Client: Which surface does this minibinder cover on its target, the putative 6-phosphogluconate dehydrogenase YqeC from Actinomycetes?

Target: MHIGLIGLGKMGFNMRERLRKGGIEVTGLDRNPELTDVASVEELIAAVPVPRIVWVMVPSGEITDAVITELGEKLEAGDLVIDGGNSRFTEDQKHGAALAEKGIHFADCGVSGGVWGLQNGYADGWRRRRRYRTRTPCL

Starting binder: SNFSIDISLEEAKKIYKEYKKLSLEEILKDKIKPPIFIVRAIMFIAQNPDDKDLLSEEDKQIRKEMLELGNKIQNN

Predicted starting complex, target first:
Amino acid sequence: MHIGLIGLGKMGFNMRERLRKGGIEVTGLDRNPELTDVASVEELIAAVPVPRIVWVMVPSGEITDAVITELGEKLEAGDLVIDGGNSRFTEDQKHGAALAEKGIHFADCGVSGGVWGLQNGYADGWRRRRRYRTRTPCL
Amino acid sequence: SNFSIDISLEEAKKIYKEYKKLSLEEILKDKIKPPIFIVRAIMFIAQNPDDKDLLSEEDKQIRKEMLELGNKIQNN
């Protein structure tokens, strides 16, 4: 598998490292030239095979909105966008609806077990249609 | 499609066992199953990349098979 990853902050960087160790090719995009693999969304899209999988790990809100809007303009029907940021349920519904008009799949990566998800870059445990805000129970 | 995905190791294994019963052609006919499987395979691999955690030999094999199926789905 070969995926695009937008946002190489602490979580996104760790996710890229884990995925690469797991045998997944990752093309990362970030504003920081010391972290990024490519310089633009266009270069990321050109590097990732169809059907494209693009994982978004940027701060929720306006930054996520802008990234998903640009992906919707440049991706193709059959491509998949994953919001790995902690967007609100209503924002996820808007993003999914806008992408669906173009035949682009959308999934949010609901976070369960909060602290464990952040330490490992993902949630452990079942949470449907949720963001990051669930507190991790003790192990 | 618009859906929310949250995954545990046990949930990932359940989903893989269901997809394993389907042919690649049956998986690819569905607009929803391939994207969901790909996300779940990525999450499972990201949770258990190659670390100190106790993956059984069965779970290591499932991880390998999920990666292989994901490769087939993405490359047709």

Consultant: It covers a largely hydrophobic patch with two helices and pairs its first strand with a neighboring strand edge. All structures and binding effects here are computed, with no experiment behind them.

Client: Say we engineer I to F at position 7 and L to F at position 67, where both old residues only graze the target. Gain, loss, or no real change?

Consultant: A predicted gain, making this the running best. The binder shifts, with F7 against target V111 and F67 against target M1 and G23. Either ring may bury more nonpolar surface.

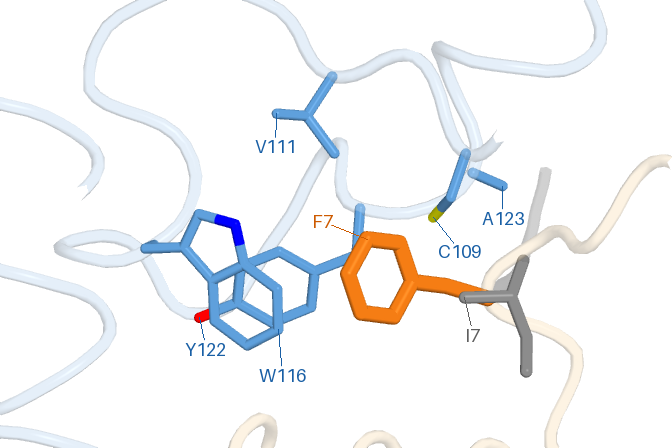
I to F at position 7 near target V111 and W116, with the old side chain gray, the new orange and target residues blue. Only one of the repeated predictions is pictured each time, with dashes for its possible hydrogen bonds; the discussion ignores those that don't recur across predictions.

Client: Is a candidate with K to R at position 31 and N to W at position 71 worth pursuing? K31's backbone hydrogen-bonds to target H105, and N71 to the backbone of target M1.

Consultant: No, it is predicted to bind far worse. The binder sits differently, R31 has no lasting contact, and W71 lies on target P51 and I53. Losing both hydrogen bonds may explain it.

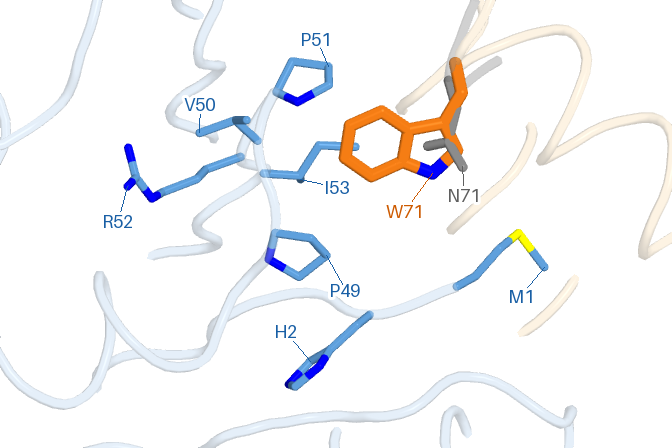
N to W at position 71 near target M1, P51 and I53, with the old binder overlaid on the new pose.

Client: Would A to Y at position 41, F to Y at position 67 and N to F at position 71 improve on the running best? All three old residues touch target M1.

Consultant: No, a large predicted setback. In a different pose, Y41 still meets target M1, but Y67 and F71 only brush it. Crowding could contribute, as could phenylalanine's inability to replace asparagine's hydrogen bond.

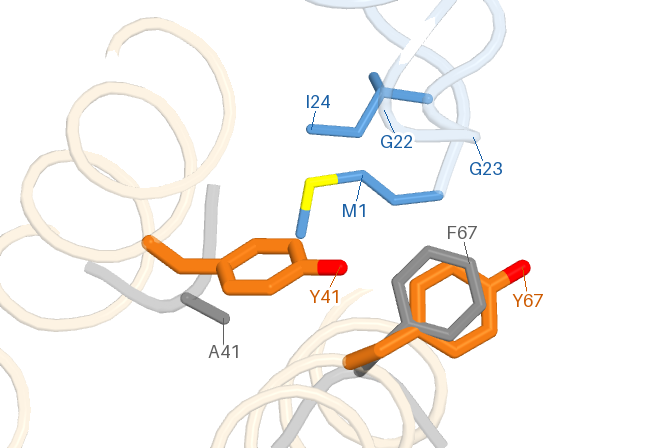
F to Y at position 67 and A to Y at position 41, near target M1 and G23.

Client: Is A to G at position 41 bad news for binding? The alanine rests on target M1.

Consultant: Yes, modeled binding weakens. Glycine hardly reaches that methionine, and binder I5 loses its backbone bond to target D108. Removing the methyl probably costs both packing and helix stability.

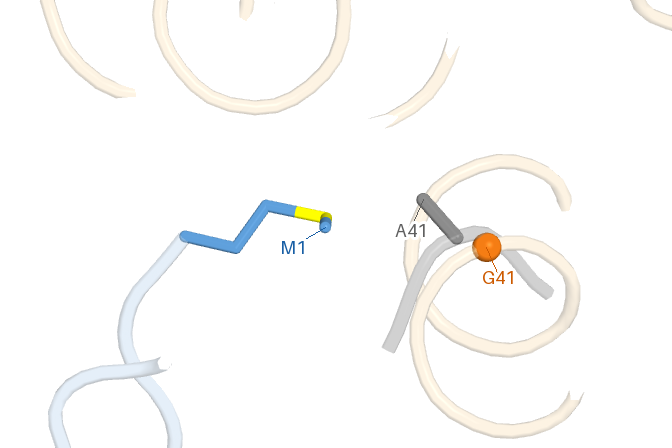
A to G at position 41, beside target M1.

Client: If we make P to Q at position 35, N to Y at position 48 and F to L at position 67, do we lose affinity? P35 contacts target P51, I53 and L80, N48 grazes target R18, and F67 covers target M1 and G23.

Consultant: No, predicted affinity rises, and this becomes the running best. Q35 hydrogen-bonds to the backbone of target R52, L67 keeps target M1, and Y48 finds no steady partner. The binder shifts, bringing I42 onto target I3 and W55. The new bond and packing may help, though no change is isolated.

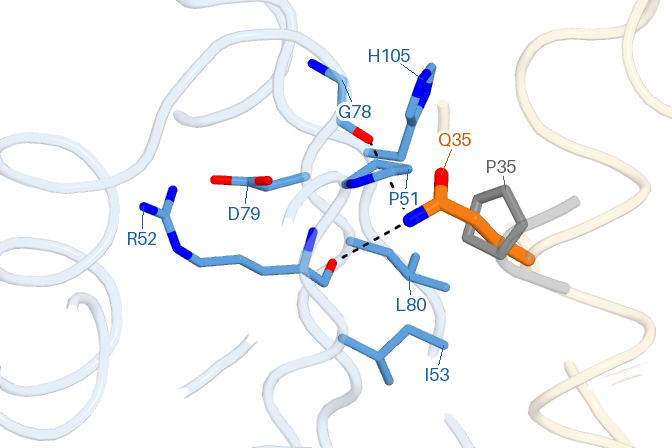
P to Q at position 35, near target P51, R52 and L80.

Client: Does combining N to Y at position 2, S to H at position 4 and K to N at position 52 weaken binding? The old residues only skim the target.

Consultant: No, predicted binding looks unaffected, so the running best stays. Y2 and H4 both hydrogen-bond to target D108, while N52 is free. Such bonds may merely replace bonds to water.

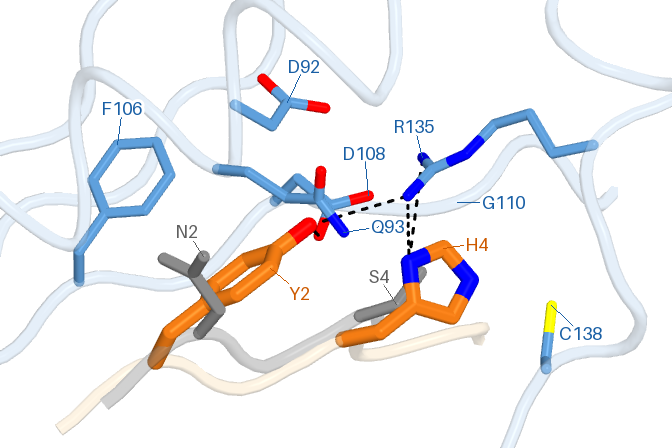
N to Y at position 2 and S to H at position 4, near target F106 and D108.

Client: Say we introduce I to R at position 5, I to N at position 42 and L to D at position 67. I5 touches target A107 and D108, I42 target I3, L19 and W55, and L67 target M1. Gain, loss, or neither?

Consultant: A large predicted loss. The binder cannot be placed reliably, so its contacts are unknown. Polar groups are probably costly to bury on this greasy surface.

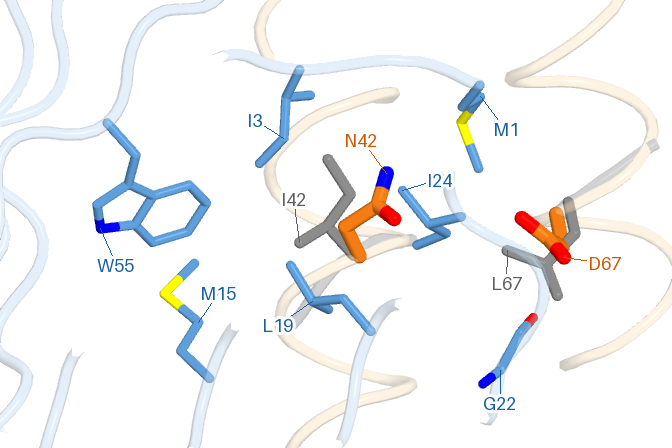
I to N at position 42 and L to D at position 67, overlaid on the earlier pose near target M1, L19 and W55.

Client: Is it worth pursuing F to H at position 3, F to M at position 7 and Q to F at position 35? F3 pairs with the backbone of target F106 and D108, F7 now lacks a steady contact, and Q35 bonds to target R52.

Consultant: No, expected binding is far worse. H3 loses the pairing, M7 stays unengaged, and F35 meets target P51, I53 and L80 without the hydrogen bond. Loosening two attachments together is a plausible cause.

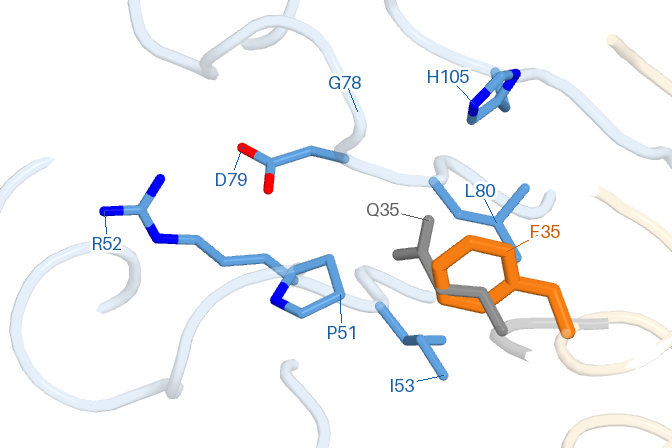
Q to F at position 35, near target P51, I53 and L80.

Client: Would I to W at position 38 improve our hit? The isoleucine sits against target M1 and I53.

Consultant: No, a predicted setback. Tryptophan keeps both and adds target P51, but the binder shifts and its Q35 loses that proline. The ring may be an awkward fit.

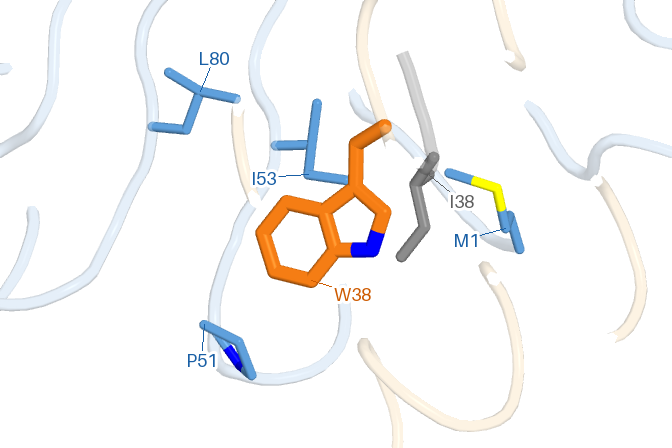
I to W at position 38, near target M1, P51 and I53.

Client: Are I to Y at position 42, Q to Y at position 47 and P to W at position 49 bad news? I42 contacts target I3, L19 and W55, while the others graze target V115 and R18.

Consultant: Yes, computed binding is worse. Y42 adds a bond to the backbone of target H2, Y47 reaches target V111 and W126, and W49 meets target R18 and Y122. However, binder I45, A46 and Q74 lose contacts, so the rings may disturb existing packing.

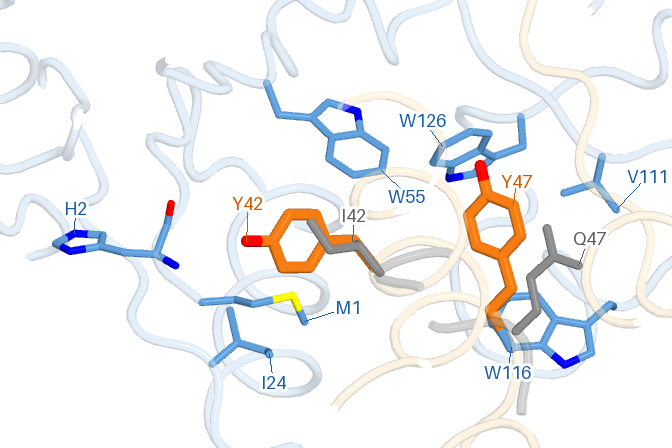
I to Y at position 42 and Q to Y at position 47, near target H2, W55 and W126.

Client: Do we lose affinity with I to R at position 38, Y to F at position 48 and L to Y at position 67? I38 and L67 both touch target M1, while Y48 is free.

Consultant: No, predicted affinity holds, and the running best stays. R38 and Y67 bond to the target backbone at P51 and G23 respectively, and F48 brushes target Y122. Binder I42 leaves target I3 and W55, perhaps offsetting those bonds.

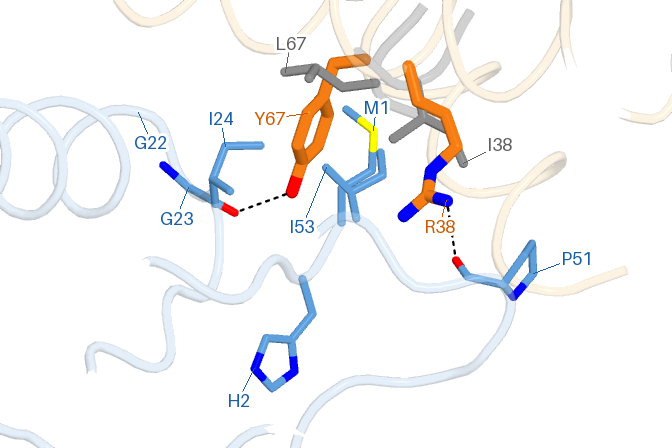
I to R at position 38 and L to Y at position 67, near target P51 and G23.

Client: Does F to I at position 3 with I to L at position 42 weaken binding? F3 pairs with the target strand, and I42 covers target I3, L19 and W55.

Consultant: No, modeled binding is similar, and neither is carried forward. Binder I3 still pairs with target D108, and L42 keeps the old partners while adding target I24. Staying hydrophobic seems sufficient for this pair.

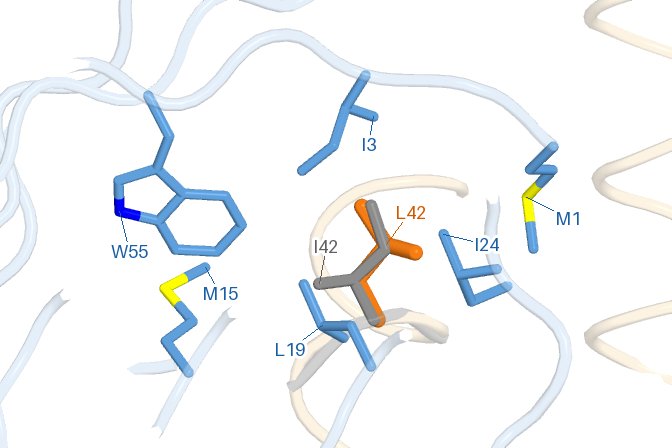
I to L at position 42, near target I3, L19 and W55.

Client: Say we make A to V at position 41, where alanine now barely reaches target M1. Gain, loss, or no real change?

Consultant: A predicted gain, giving a new running best. Valine rests against that methionine, probably closing a small nonpolar gap.

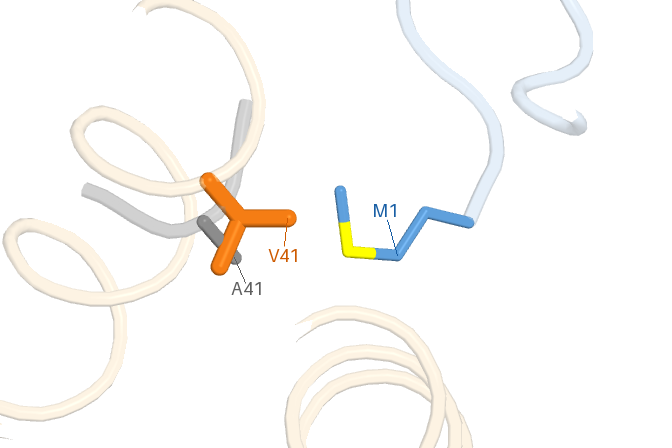
A to V at position 41, beside target M1.

Client: With V41 in place, is I to W at position 38 worth pursuing? I38 still touches target M1 and I53.

Consultant: No, it is again predicted to bind worse. Tryptophan has the same partners, so the contacts don't explain the loss.

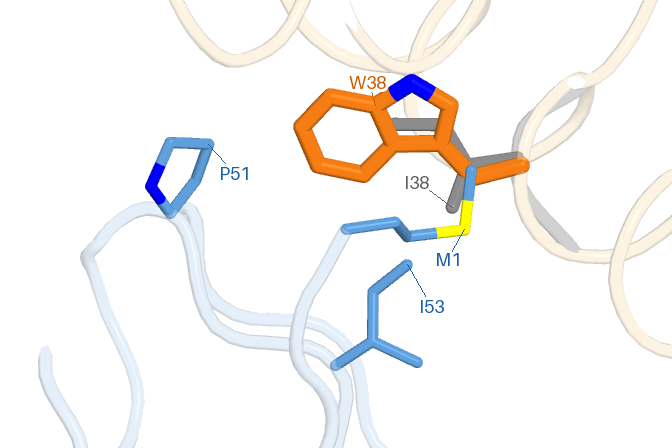
I to W at position 38, beside target M1 and I53.

Client: Would a candidate with R to H at position 40 and L to D at position 55 improve our hit? Neither old residue touches the target consistently.

Consultant: Yes, a predicted improvement, and it becomes the running best. Neither new residue holds a contact, but the binder shifts, bringing its F3, Q35 and A46 onto target L80, H105 and L19 respectively. Other contacts disappear, so the cause is unclear and possibly indirect.

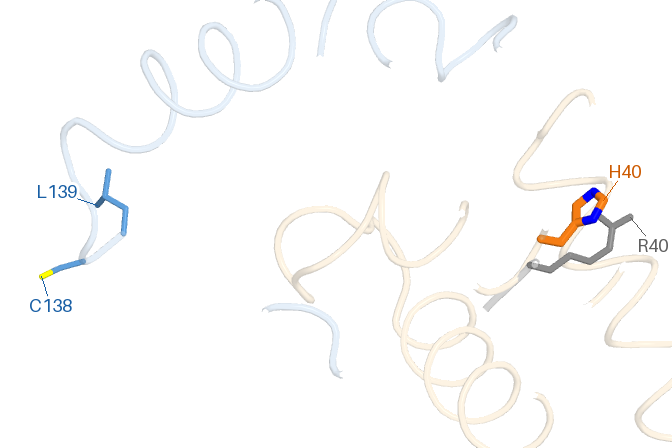
R to H at position 40, with target C138 and L139.

Client: Are F to L at position 7 and N to L at position 71 bad news? F7 has no steady partner, and N71 bonds to the backbone of target M1.

Consultant: Yes, predicted binding falls sharply. L7 reaches target C109, but L71 only grazes target M1. Every candidate replacing N71 fares far worse, which implicates its hydrogen bond, although other changes always accompany it.

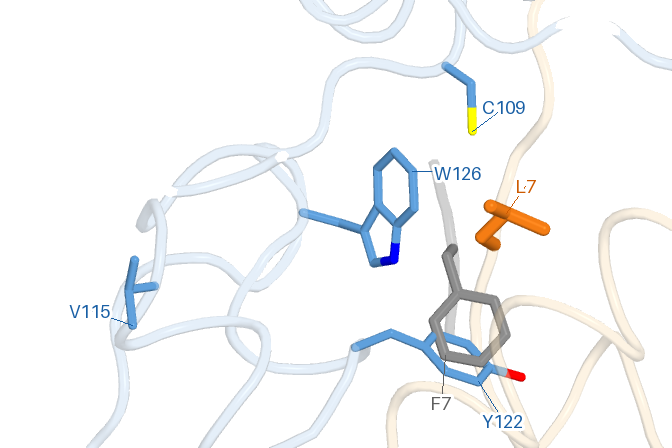
F to L at position 7, near target C109.

Client: If we make only F to I at position 3, do we lose affinity? F3 touches target L80 and A107 and pairs with target F106 and D108.

Consultant: No, expected affinity is kept, and the running best stays. Isoleucine loses target L80 but preserves the backbone pairing, suggesting that the ring is dispensable.

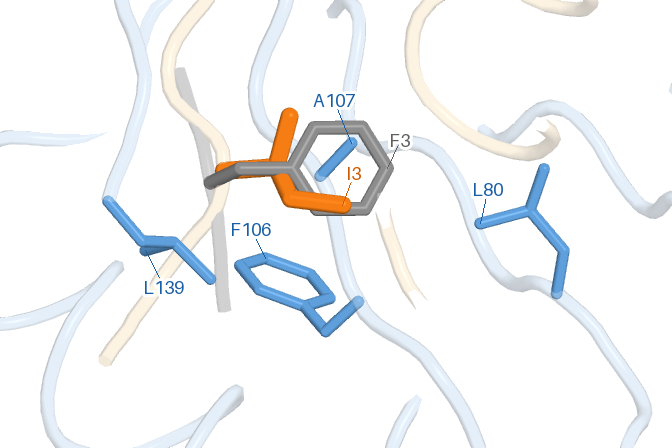
F to I at position 3, near target L80, F106 and A107.

Client: Does I to F at position 5 with I to D at position 42 weaken binding? I5 pairs with target D108 and G110, and I42 contacts target M1, I3, L19 and W55.

Consultant: Yes, greatly, in the predictions, and no reliable bound arrangement emerges. Burying a charge in the hydrophobic patch is the likely problem, though F5 may contribute.

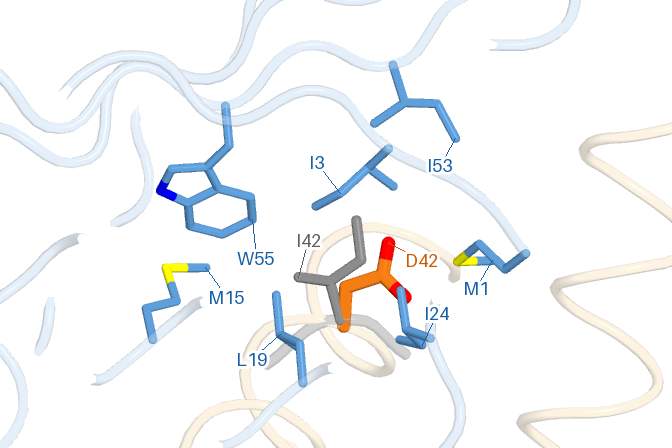
I to D at position 42, overlaid on the earlier pose near target I3, L19 and W55.

Client: Which candidate is best overall?

Consultant: The one combining I to F at position 7, P to Q at position 35, R to H at position 40, A to V at position 41, N to Y at position 48 and L to D at position 55. It is predicted to bind far better than the start, with a confidently modeled interface.

Its sequence: SNFSIDFSLEEAKKIYKEYKKLSLEEILKDKIKPQIFIVHVIMFIAQYPDDKDLDSEEDKQIRKEMLELGNKIQNN

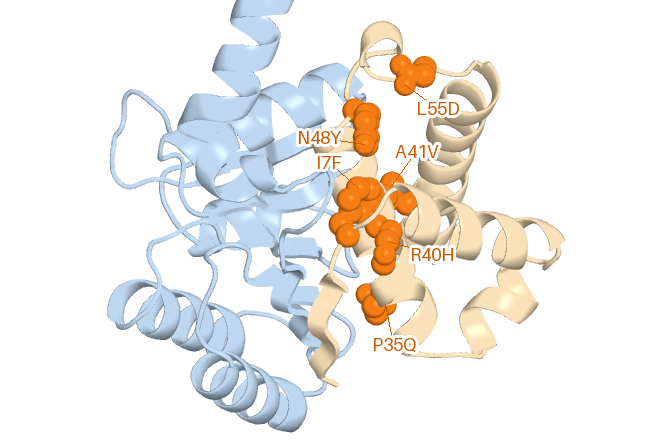
The final complex, with the target pale blue, the binder pale orange and side chains that differ from the start as orange spheres.

Client: So what does this target want from a binder?

Consultant: The predictions favor a strand whose positions 3 and 5 pair with target F106, D108 and G110, with phenylalanine or isoleucine at 3. On the helices, they favor isoleucine or leucine at 42 over target I3, L19 and W55, valine at 41 against target M1, and asparagine at 71 bonding to that methionine's backbone. They disfavor glycine at 41 and tryptophan at 38. Judging from combined changes, they also argue against asparagine or aspartate at 42 and against replacing N71 with a hydrophobic residue.